Engineer: The target is a hemerythrin-like domain-containing protein from Hyphomicrobiales.

Target sequence: MVARAHERKLRLCDALEAIADDLPSRVDPLLCLDVASSLLPMLRASHHFEEEIVFPAFAQTEQRERIVARLRAEHLEDECLAEDLSEALLAHGHGGPIANPEAFGYMLRAFFEALRRHIAFERDHLLPALTDGAG

Starting nanobody, numbered sequentially: EVQLVESGGGQVETGGSLRLSCQASGSIENADALAWFRQRPGKEREFVATIFIELDLTTYGSSVKGRFTISRDNAKSTVYLQMNSLKPEDTAVYYCYAFEDLKYSWGQGTQVTVSS

A model of the two together, with the target as the first chain:
């Protein structure tokens, strides 16, 4: 179910926000390891499902195909940023310092806010369009 | 992960019908989606049909809509594809697919051949 995948992504967003809120000095290294181990695998699995199943079911018109192209680009951007975040989280989880907490906090917030907006778009526009197509 | 095994493929004449089955190794009641894909000779794998479980919604590729029906039987842990009004262009290996909780599985495929 798409909402179950959305719920898992939103829980990761909440974990990333907790990390950002604890910067610069209160970040829990065990939470960083936890998030680093799951962030990119979860994102890739979710993107696979959307790209293989959800988007083909949605993209029944030229307008919807353009929307899907945009969503695919967002997936690629999110995965690239998730790779950078995962590297930083892993380094801190293994005891490394956070070299630039302000920049890292900006990266965290840019990522989880973009992901939240992406999910909201899918919930509000993509999912209802699928049910309309079934009618 | 659920293991999937397709059956019911074979040769059929144009205009005929065929029903594919996909037996799952475990319960399919809580899957997020169940689907059929196909790979036609020399082509990339393409979407055929999907059940979105929580939405109780079925969707179809444009080339099969109106001719194919996806369904399931939870008691038998089985997904079906009823294929009617078959055409030579429906010749392909058909694959069953399941997605649950960020894990997915593909079946090994079953060959469908539609003769002129």
């Amino acid at each position: 179910m798409v909402a179950r995948a959305h719920e898992r992504k939103l829980r990761l967003c909440d974990a990333l926000e907790a990390i950002a809120d604890d910067l610069p000095s209160r970040v829990d290294p065990l939470l960083c390891l936890d998030v680093a181990s799951s962030l990119l695998p979860m994102l890739r699995a979710s993107h696979h499902f959307e790209e293989e199943i959800v988007f083909p079911a949605f993209a029944q018109t030229e307008q919807r195909e353009r929307i899907v192209a945009r969503l695919r680009a967002e997936h690629l951007e999110d995965e690239c940023l998730a790779e950078d975040l995962s590297e930083a989280l892993l380094a801190h989880g293994h005891g490394g310092p956070i070299a630039n907490p302000e920049a890292f906090g900006y990266m965290l917030r840019a990522f989880f806010e973009a992901l939240r907006r992406h999910i909201a778009f899918e919930r509000d526009h993509l999912l209802p369009a699928l049910t309309d197509g079934a009618g | 992960e659920v293991q999937l095994v397709e059956s019911g493929g074979g040769q059929v004449e144009t205009g005929g019908s065929l029903r594919l089955s996909c037996q799952a190794s475990g319960s399919i009641e809580n899957a997020d989606a169940l689907a059929w894909f196909r790979q036609r000779p020399g082509k990339e794998r393409e979407f055929v049909a999907t059940i979105f479980i929580e939405l109780d919604l079925t969707t179809y590729g444009s080339s099969v809509k109106g001719r194919f029906t996806i369904s399931r039987d939870n008691a038998k842990s089985t997904v079906y594809l009823q294929m009617n009004s078959l055409k030579p262009e429906d010749t392909a290996v058909y694959y069953c697919y399941a997605f649950e909780d960020l894990k997915y599985s593909w079946g090994q495929g079953t060959q469908v051949t539609v003769s002129s």

Analyst: All structures and outcomes here are computed, and none is measured.

Engineer: The first step is p.Asp32Gly in the nanobody's CDR1. Asp32 forms a salt bridge with target Arg4, touches Met1 and hydrogen-bonds to its backbone. Does the mutation sacrifice binding strength?

Analyst: Yes, predicted strength falls sharply, and no reliable complex emerges. Glycine removes the charge and loosens the loop, probably costing an anchor. The starting design remains the parent, our best so far.

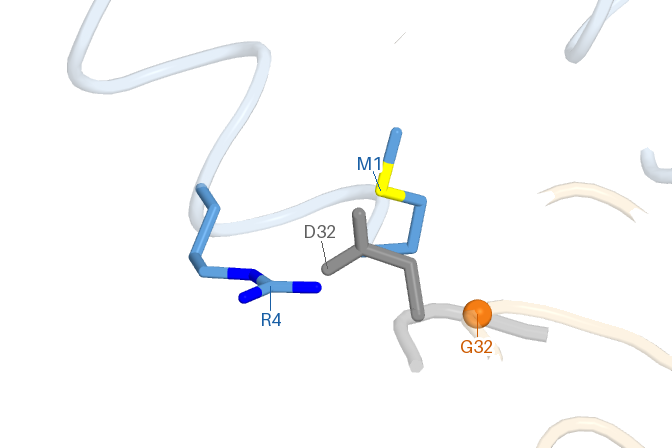
The p.Asp32Gly site near target Met1 and Arg4, with the old side chain gray, the new residue orange and target residues blue. The close-ups each come from a single predicted structure, whose polar contacts are dashed; the discussion ignores those that don't recur across predictions.

Engineer: In CDR2, Thr59 rests against target Ala57. Judge p.Thr59Asn: does binding drop?

Analyst: No, predicted binding holds steady, so the parent stays. Asparagine keeps the Ala57 contact, and one small polar residue seems as serviceable as the other.

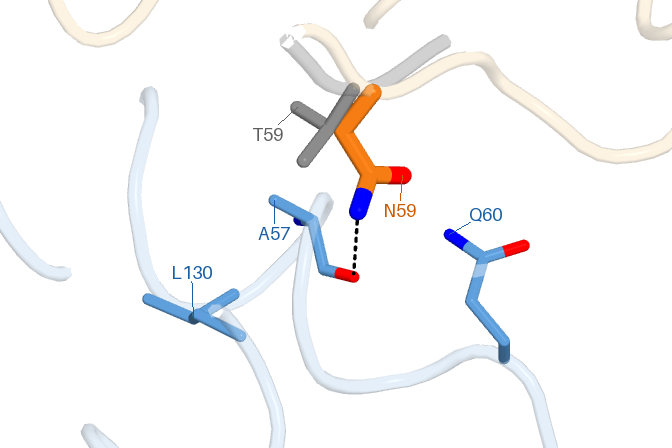
The p.Thr59Asn site with target Ala57, Gln60 and Leu130.

Engineer: CDR3's Tyr97 hydrogen-bonds to target His48 and lies against both it and Ile53. True or false: p.Tyr97Arg would outperform the parent.

Analyst: False, it is predicted to underperform badly, with no dependable docking. A flexible, charged arginine probably cannot replace a ring that both covers nonpolar surface and positions a hydroxyl. Tyr97 stays.

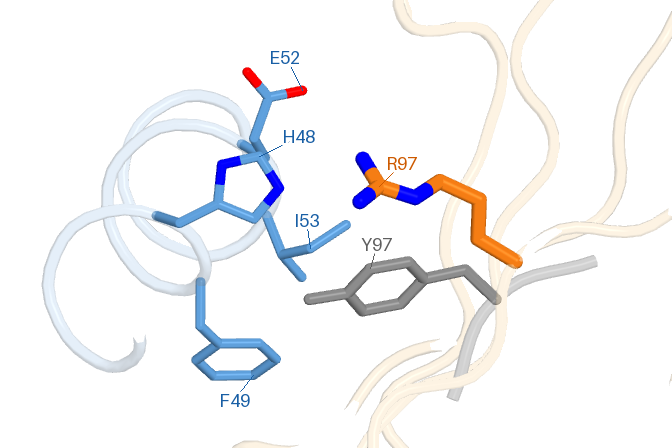
The p.Tyr97Arg site with target His48, Phe49, Glu52 and Ile53.

Engineer: Next, p.Glu54Ser in CDR2 comes with p.Tyr104His in CDR3. Glu54 touches target Met1, and Tyr104 touches target His48. Does the pair enhance affinity?

Analyst: No, predicted affinity is diminished, and neither is kept. Ser54 still meets Met1, while His104 contacts target His48 and Phe49 and hydrogen-bonds to the Ala45 backbone. However, the nanobody's Tyr97 loses its hydrogen bond to His48. That may be the cost, though neither mutation can be blamed alone.

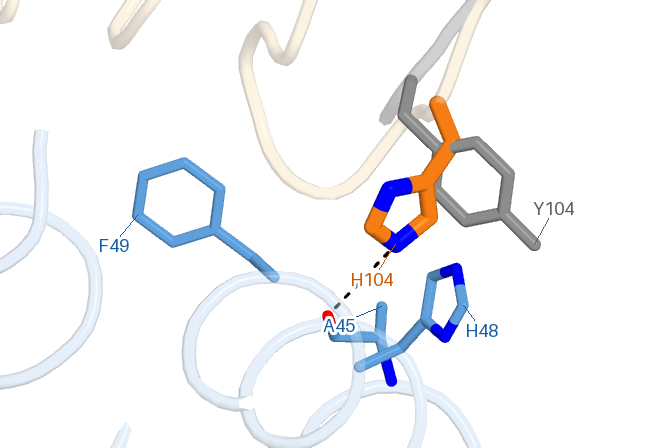
The p.Tyr104His site with target Ala45, His48 and Phe49.

Engineer: Phe99 in CDR3 sits against target Phe49. What happens to binding with p.Phe99Tyr?

Analyst: It likely stays put in the prediction, and the parent is unchanged. The nanobody loses Asn30's backbone hydrogen bond to target Arg4 and Leu102's contact with target Ser46. Tyrosine preserves the ring contact with Phe49, which may matter more.

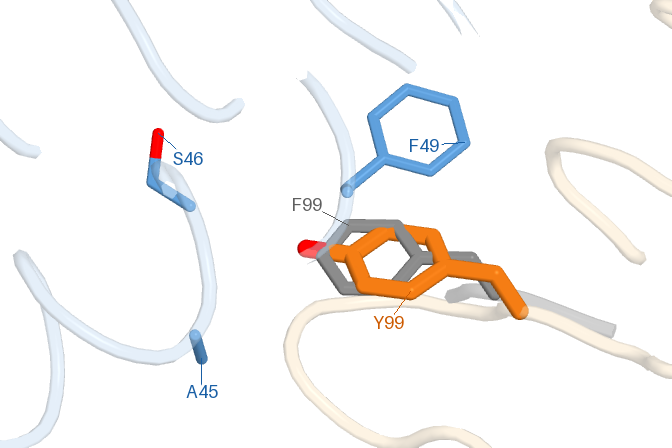
The p.Phe99Tyr site with target Ala45, Ser46 and Phe49.

Engineer: Now p.Ala33Ser in CDR1 plus p.Leu57Phe in CDR2. Ala33 meets target Phe49, and Leu57 meets target Leu130. Is this variant worse at binding than the parent?

Analyst: Yes, it is predicted to be far worse, without a credible bound arrangement, so both are dropped. Serine may put a hydroxyl against a greasy ring, or phenylalanine may crowd Leu130. The pair cannot separate those explanations.

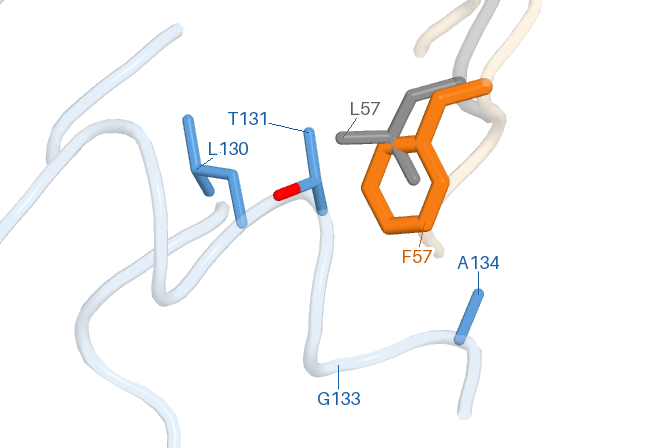
The p.Leu57Phe site with target Leu130, Thr131, Gly133 and Ala134.

Engineer: Back to the nanobody's Asp32, which holds target Met1 and Arg4. Does p.Asp32Glu sacrifice binding strength?

Analyst: No, predicted strength improves, and this becomes the parent. Glu32 gives up Met1 but lies along target Arg4 and forms salt bridges with both Arg4 and Arg8. The nanobody's Asp101 also gains a bridge to Arg4, while its Leu102 leaves target Ser46. The extra methylene probably lets the acid reach both arginines. Together with the glycine result, this suggests that a well-placed charge matters more than the Met1 contact.

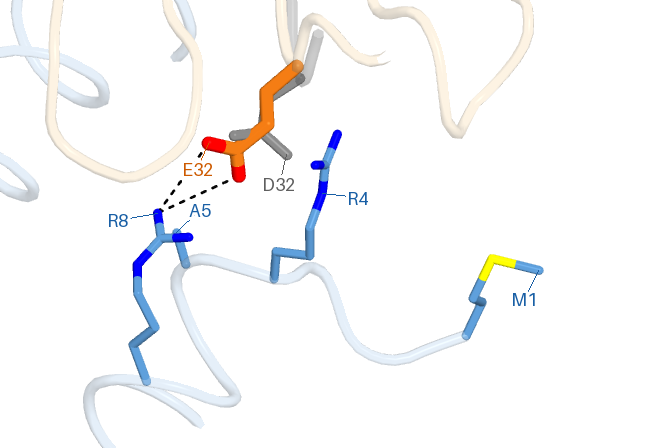
The p.Asp32Glu site with target Met1, Arg4, Ala5 and Arg8.

Engineer: Nearby in CDR1, Asn30 hydrogen-bonds through its backbone to target Arg4. Judge p.Asn30Asp: does binding drop?

Analyst: No, computed binding holds steady, and the mutation is not kept. The backbone bond survives, as it needs no particular side chain, and the new acid forms no salt bridge. Elsewhere, framework contacts appear with target Ala57, Gln60 and Gly133, and the nanobody's Tyr97 lies less closely against target His48, to no net benefit.

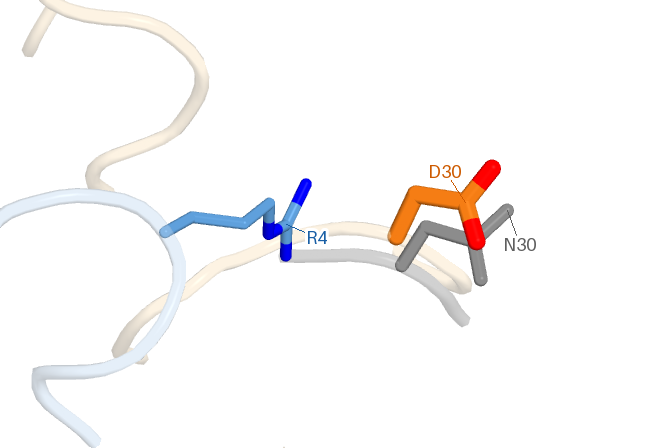
The p.Asn30Asp site with target Arg4.

Engineer: In CDR3, Phe99 touches target Phe49 and Tyr104 touches target His48. True or false: p.Phe99Trp with p.Tyr104Leu would outperform the parent.

Analyst: False, it is predicted to underperform, so the parent stands. Trp99 spreads over target Ala45, His48 and Phe49, Leu104 reaches His48, Glu52 and Ile53, and framework Phe47 gains target Ala57. But the nanobody's Tyr97 loses its hold on His48, hydrogen bond included, and Asp101 loses its bridge to target Arg4. Either mutation could be displacing interactions worth more than those added.

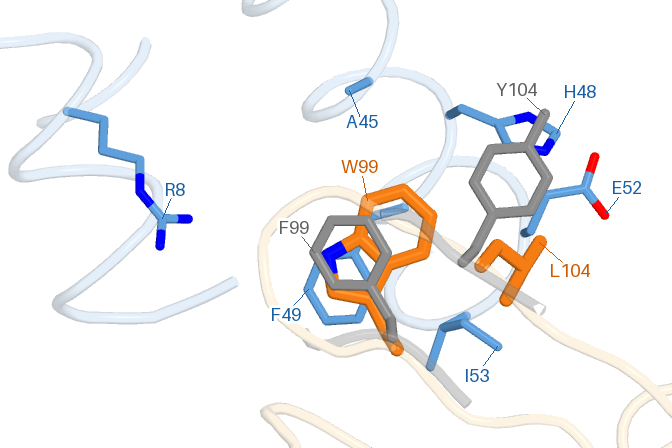
The p.Phe99Trp and p.Tyr104Leu sites with target Arg8, Ala45, His48, Phe49, Glu52 and Ile53.

Engineer: CDR3's Leu102 nestles against target Arg8, Met42 and Ala45. Does p.Leu102Asp show enhanced affinity?

Analyst: No, predicted affinity is comparable, and leucine stays. Asp102 still touches Arg8 and Met42 and adds a salt bridge to Arg8. It loses Ala45, though, and neighboring Asp101 loses its bridge to target Arg4, so the changes plausibly cancel.

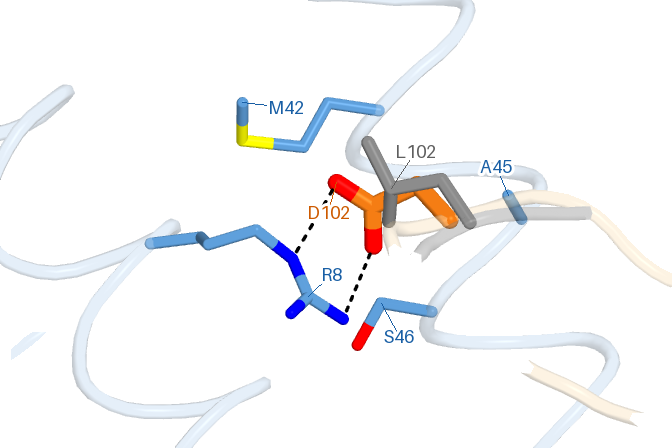
The p.Leu102Asp site with target Arg8, Met42, Ala45 and Ser46.

Engineer: Ala35 in CDR1 only grazes target Ile53, while Tyr104 leans on target His48. What happens with p.Ala35Pro plus p.Tyr104Ile?

Analyst: Predicted binding likely goes down a long way, with no convincing complex, and neither is retained. Proline could distort the strand beneath the binding face, or isoleucine could be a poor substitute for the ring.

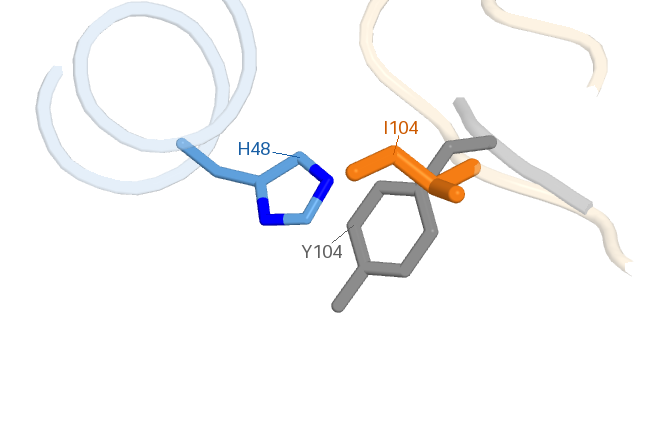
The p.Tyr104Ile site with target His48, the variant overlaid on the earlier design's pose.

Engineer: Take the same nanobody residues, beside target Ile53 and His48, with p.Ala35Leu and p.Tyr104Phe. Is this worse than the parent?

Analyst: Yes, far worse in the prediction, again without a trustworthy placement, so the parent stays. Phenylalanine keeps the ring, which makes crowding by Leu35 a tempting explanation. But the lost hydroxyl could matter too, and neither position is changed alone.

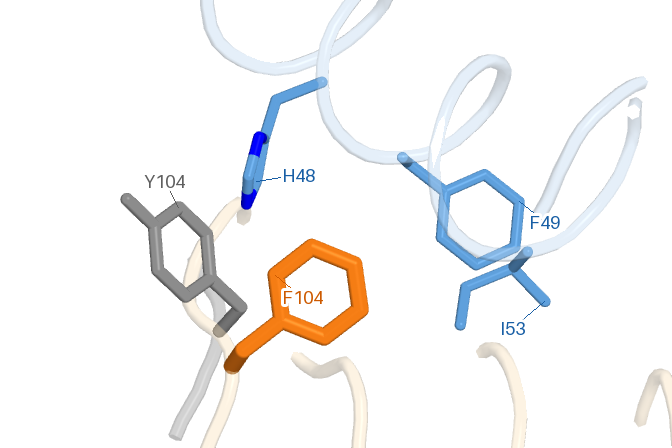
The p.Tyr104Phe site with target His48, Phe49 and Ile53.

Engineer: In CDR2, Leu57 touches target Leu130, and Thr58 has no lasting target contact. Does p.Leu57Val with p.Thr58Ala sacrifice binding strength?

Analyst: No, predicted strength improves, and both join Glu32 in the new parent. Val57 contacts target Thr131 and Ala134, and Ala58 just brushes Ala134. The nanobody's Phe52 now reaches target Leu130, and its Phe47 reaches target Ala57. Smaller side chains may let the target's C-terminal end settle closer, though the credit belongs to the pair.

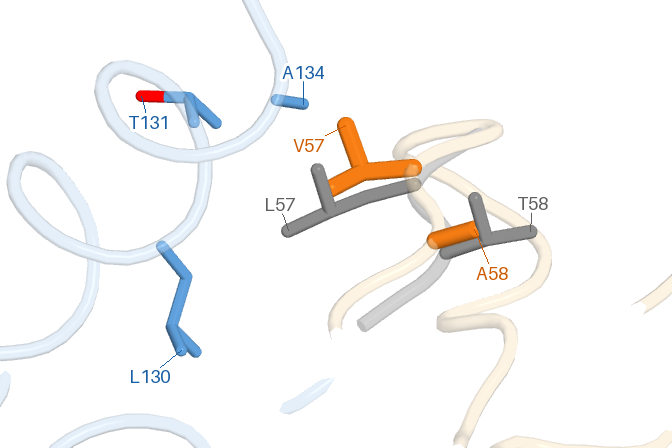
The p.Leu57Val and p.Thr58Ala sites with target Leu130, Thr131 and Ala134.

Engineer: The nanobody's Leu102 still meets target Arg8, Met42 and Ala45. Judge p.Leu102Thr: does binding drop?

Analyst: Yes, predicted binding drops, so leucine remains. Threonine keeps only Ala45, and the neighboring Asp101 loses its bridge to target Arg4. Aspartate loses that bridge too, but engages Arg8 and Met42. Threonine apparently offers neither leucine's reach nor a compensating charge.

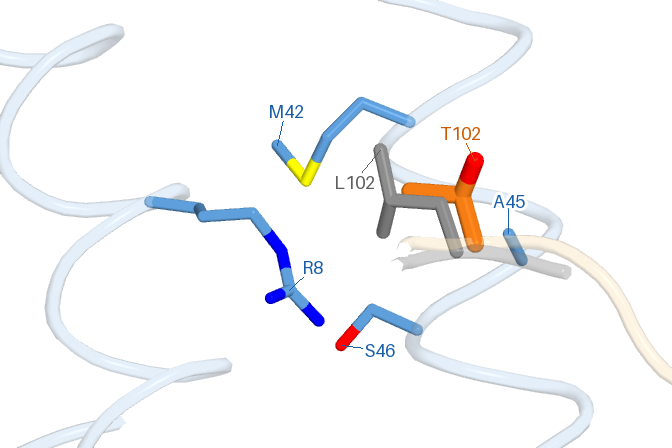
The p.Leu102Thr site with target Arg8, Met42, Ala45 and Ser46.

Engineer: CDR2's Thr59 rests on target Ala57. True or false: p.Thr59Lys would outperform the parent.

Analyst: True, it is predicted to outperform it, and it is kept. Lysine retains Ala57, extends to target Leu130 and hydrogen-bonds to that residue's backbone. The nanobody's Phe99 also gains target His48. Length probably helps, carrying a hydrogen-bond donor to the end of a target helix. The shorter asparagine, on an earlier parent, meets only Ala57.

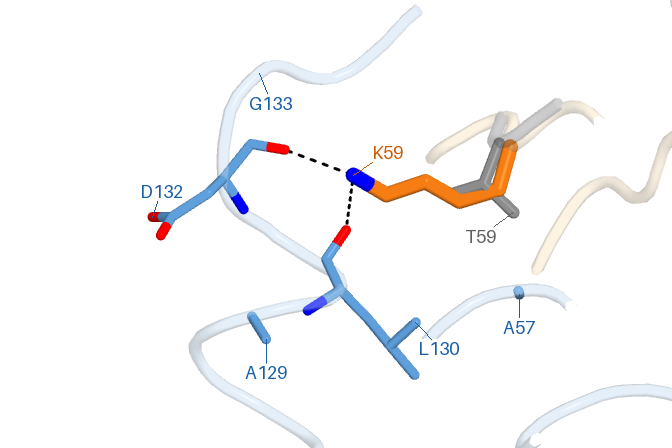
The p.Thr59Lys site with target Ala57, Ala129, Leu130, Asp132 and Gly133.

Engineer: Which design is best overall?

Analyst: The one carrying p.Asp32Glu, p.Leu57Val, p.Thr58Ala and p.Thr59Lys. It is predicted to bind far better than the start, with a confidently modelled interface.

Final sequence: EVQLVESGGGQVETGGSLRLSCQASGSIENAEALAWFRQRPGKEREFVATIFIELDVAKYGSSVKGRFTISRDNAKSTVYLQMNSLKPEDTAVYYCYAFEDLKYSWGQGTQVTVSS

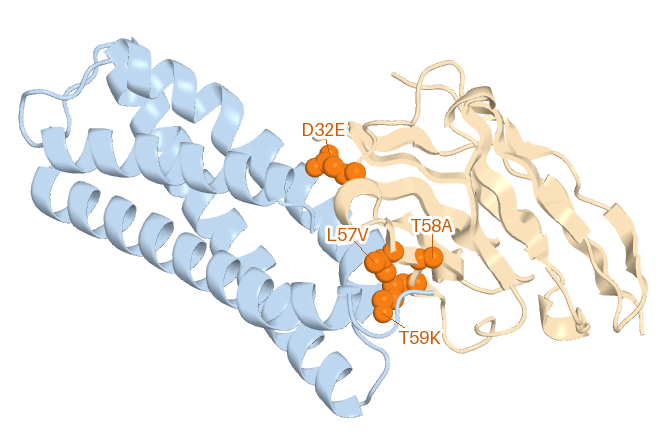
The final complex, with the target pale blue, the nanobody pale orange and side chains that differ from the start as orange spheres.

Engineer: What does this target want from a binder?

Analyst: The predictions favor acids facing target Arg4 and Arg8, supplied by the nanobody's Glu32 and Asp101. Across the helical patch of target His48, Phe49, Ile53 and Ala57, they favor an aromatic face: the nanobody's Phe37, Phe47, Phe52, Phe99 and Tyr97, with the last hydrogen-bonded to His48. Nanobody position 102 suits leucine or aspartate, both of which reach target Arg8 and Met42. Near the target's C-terminus, they favor compact residues at nanobody positions 57 and 58 together, and a long lysine at 59 reaching the target's Leu130 backbone.

They disfavor glycine at nanobody position 32, arginine at 97 and threonine at 102. Ala33, Ala35 and Tyr104 are safest left in the nanobody, although the evidence comes only from paired mutations. Added contacts are not expected to pay when they cost Tyr97 its hydrogen bond.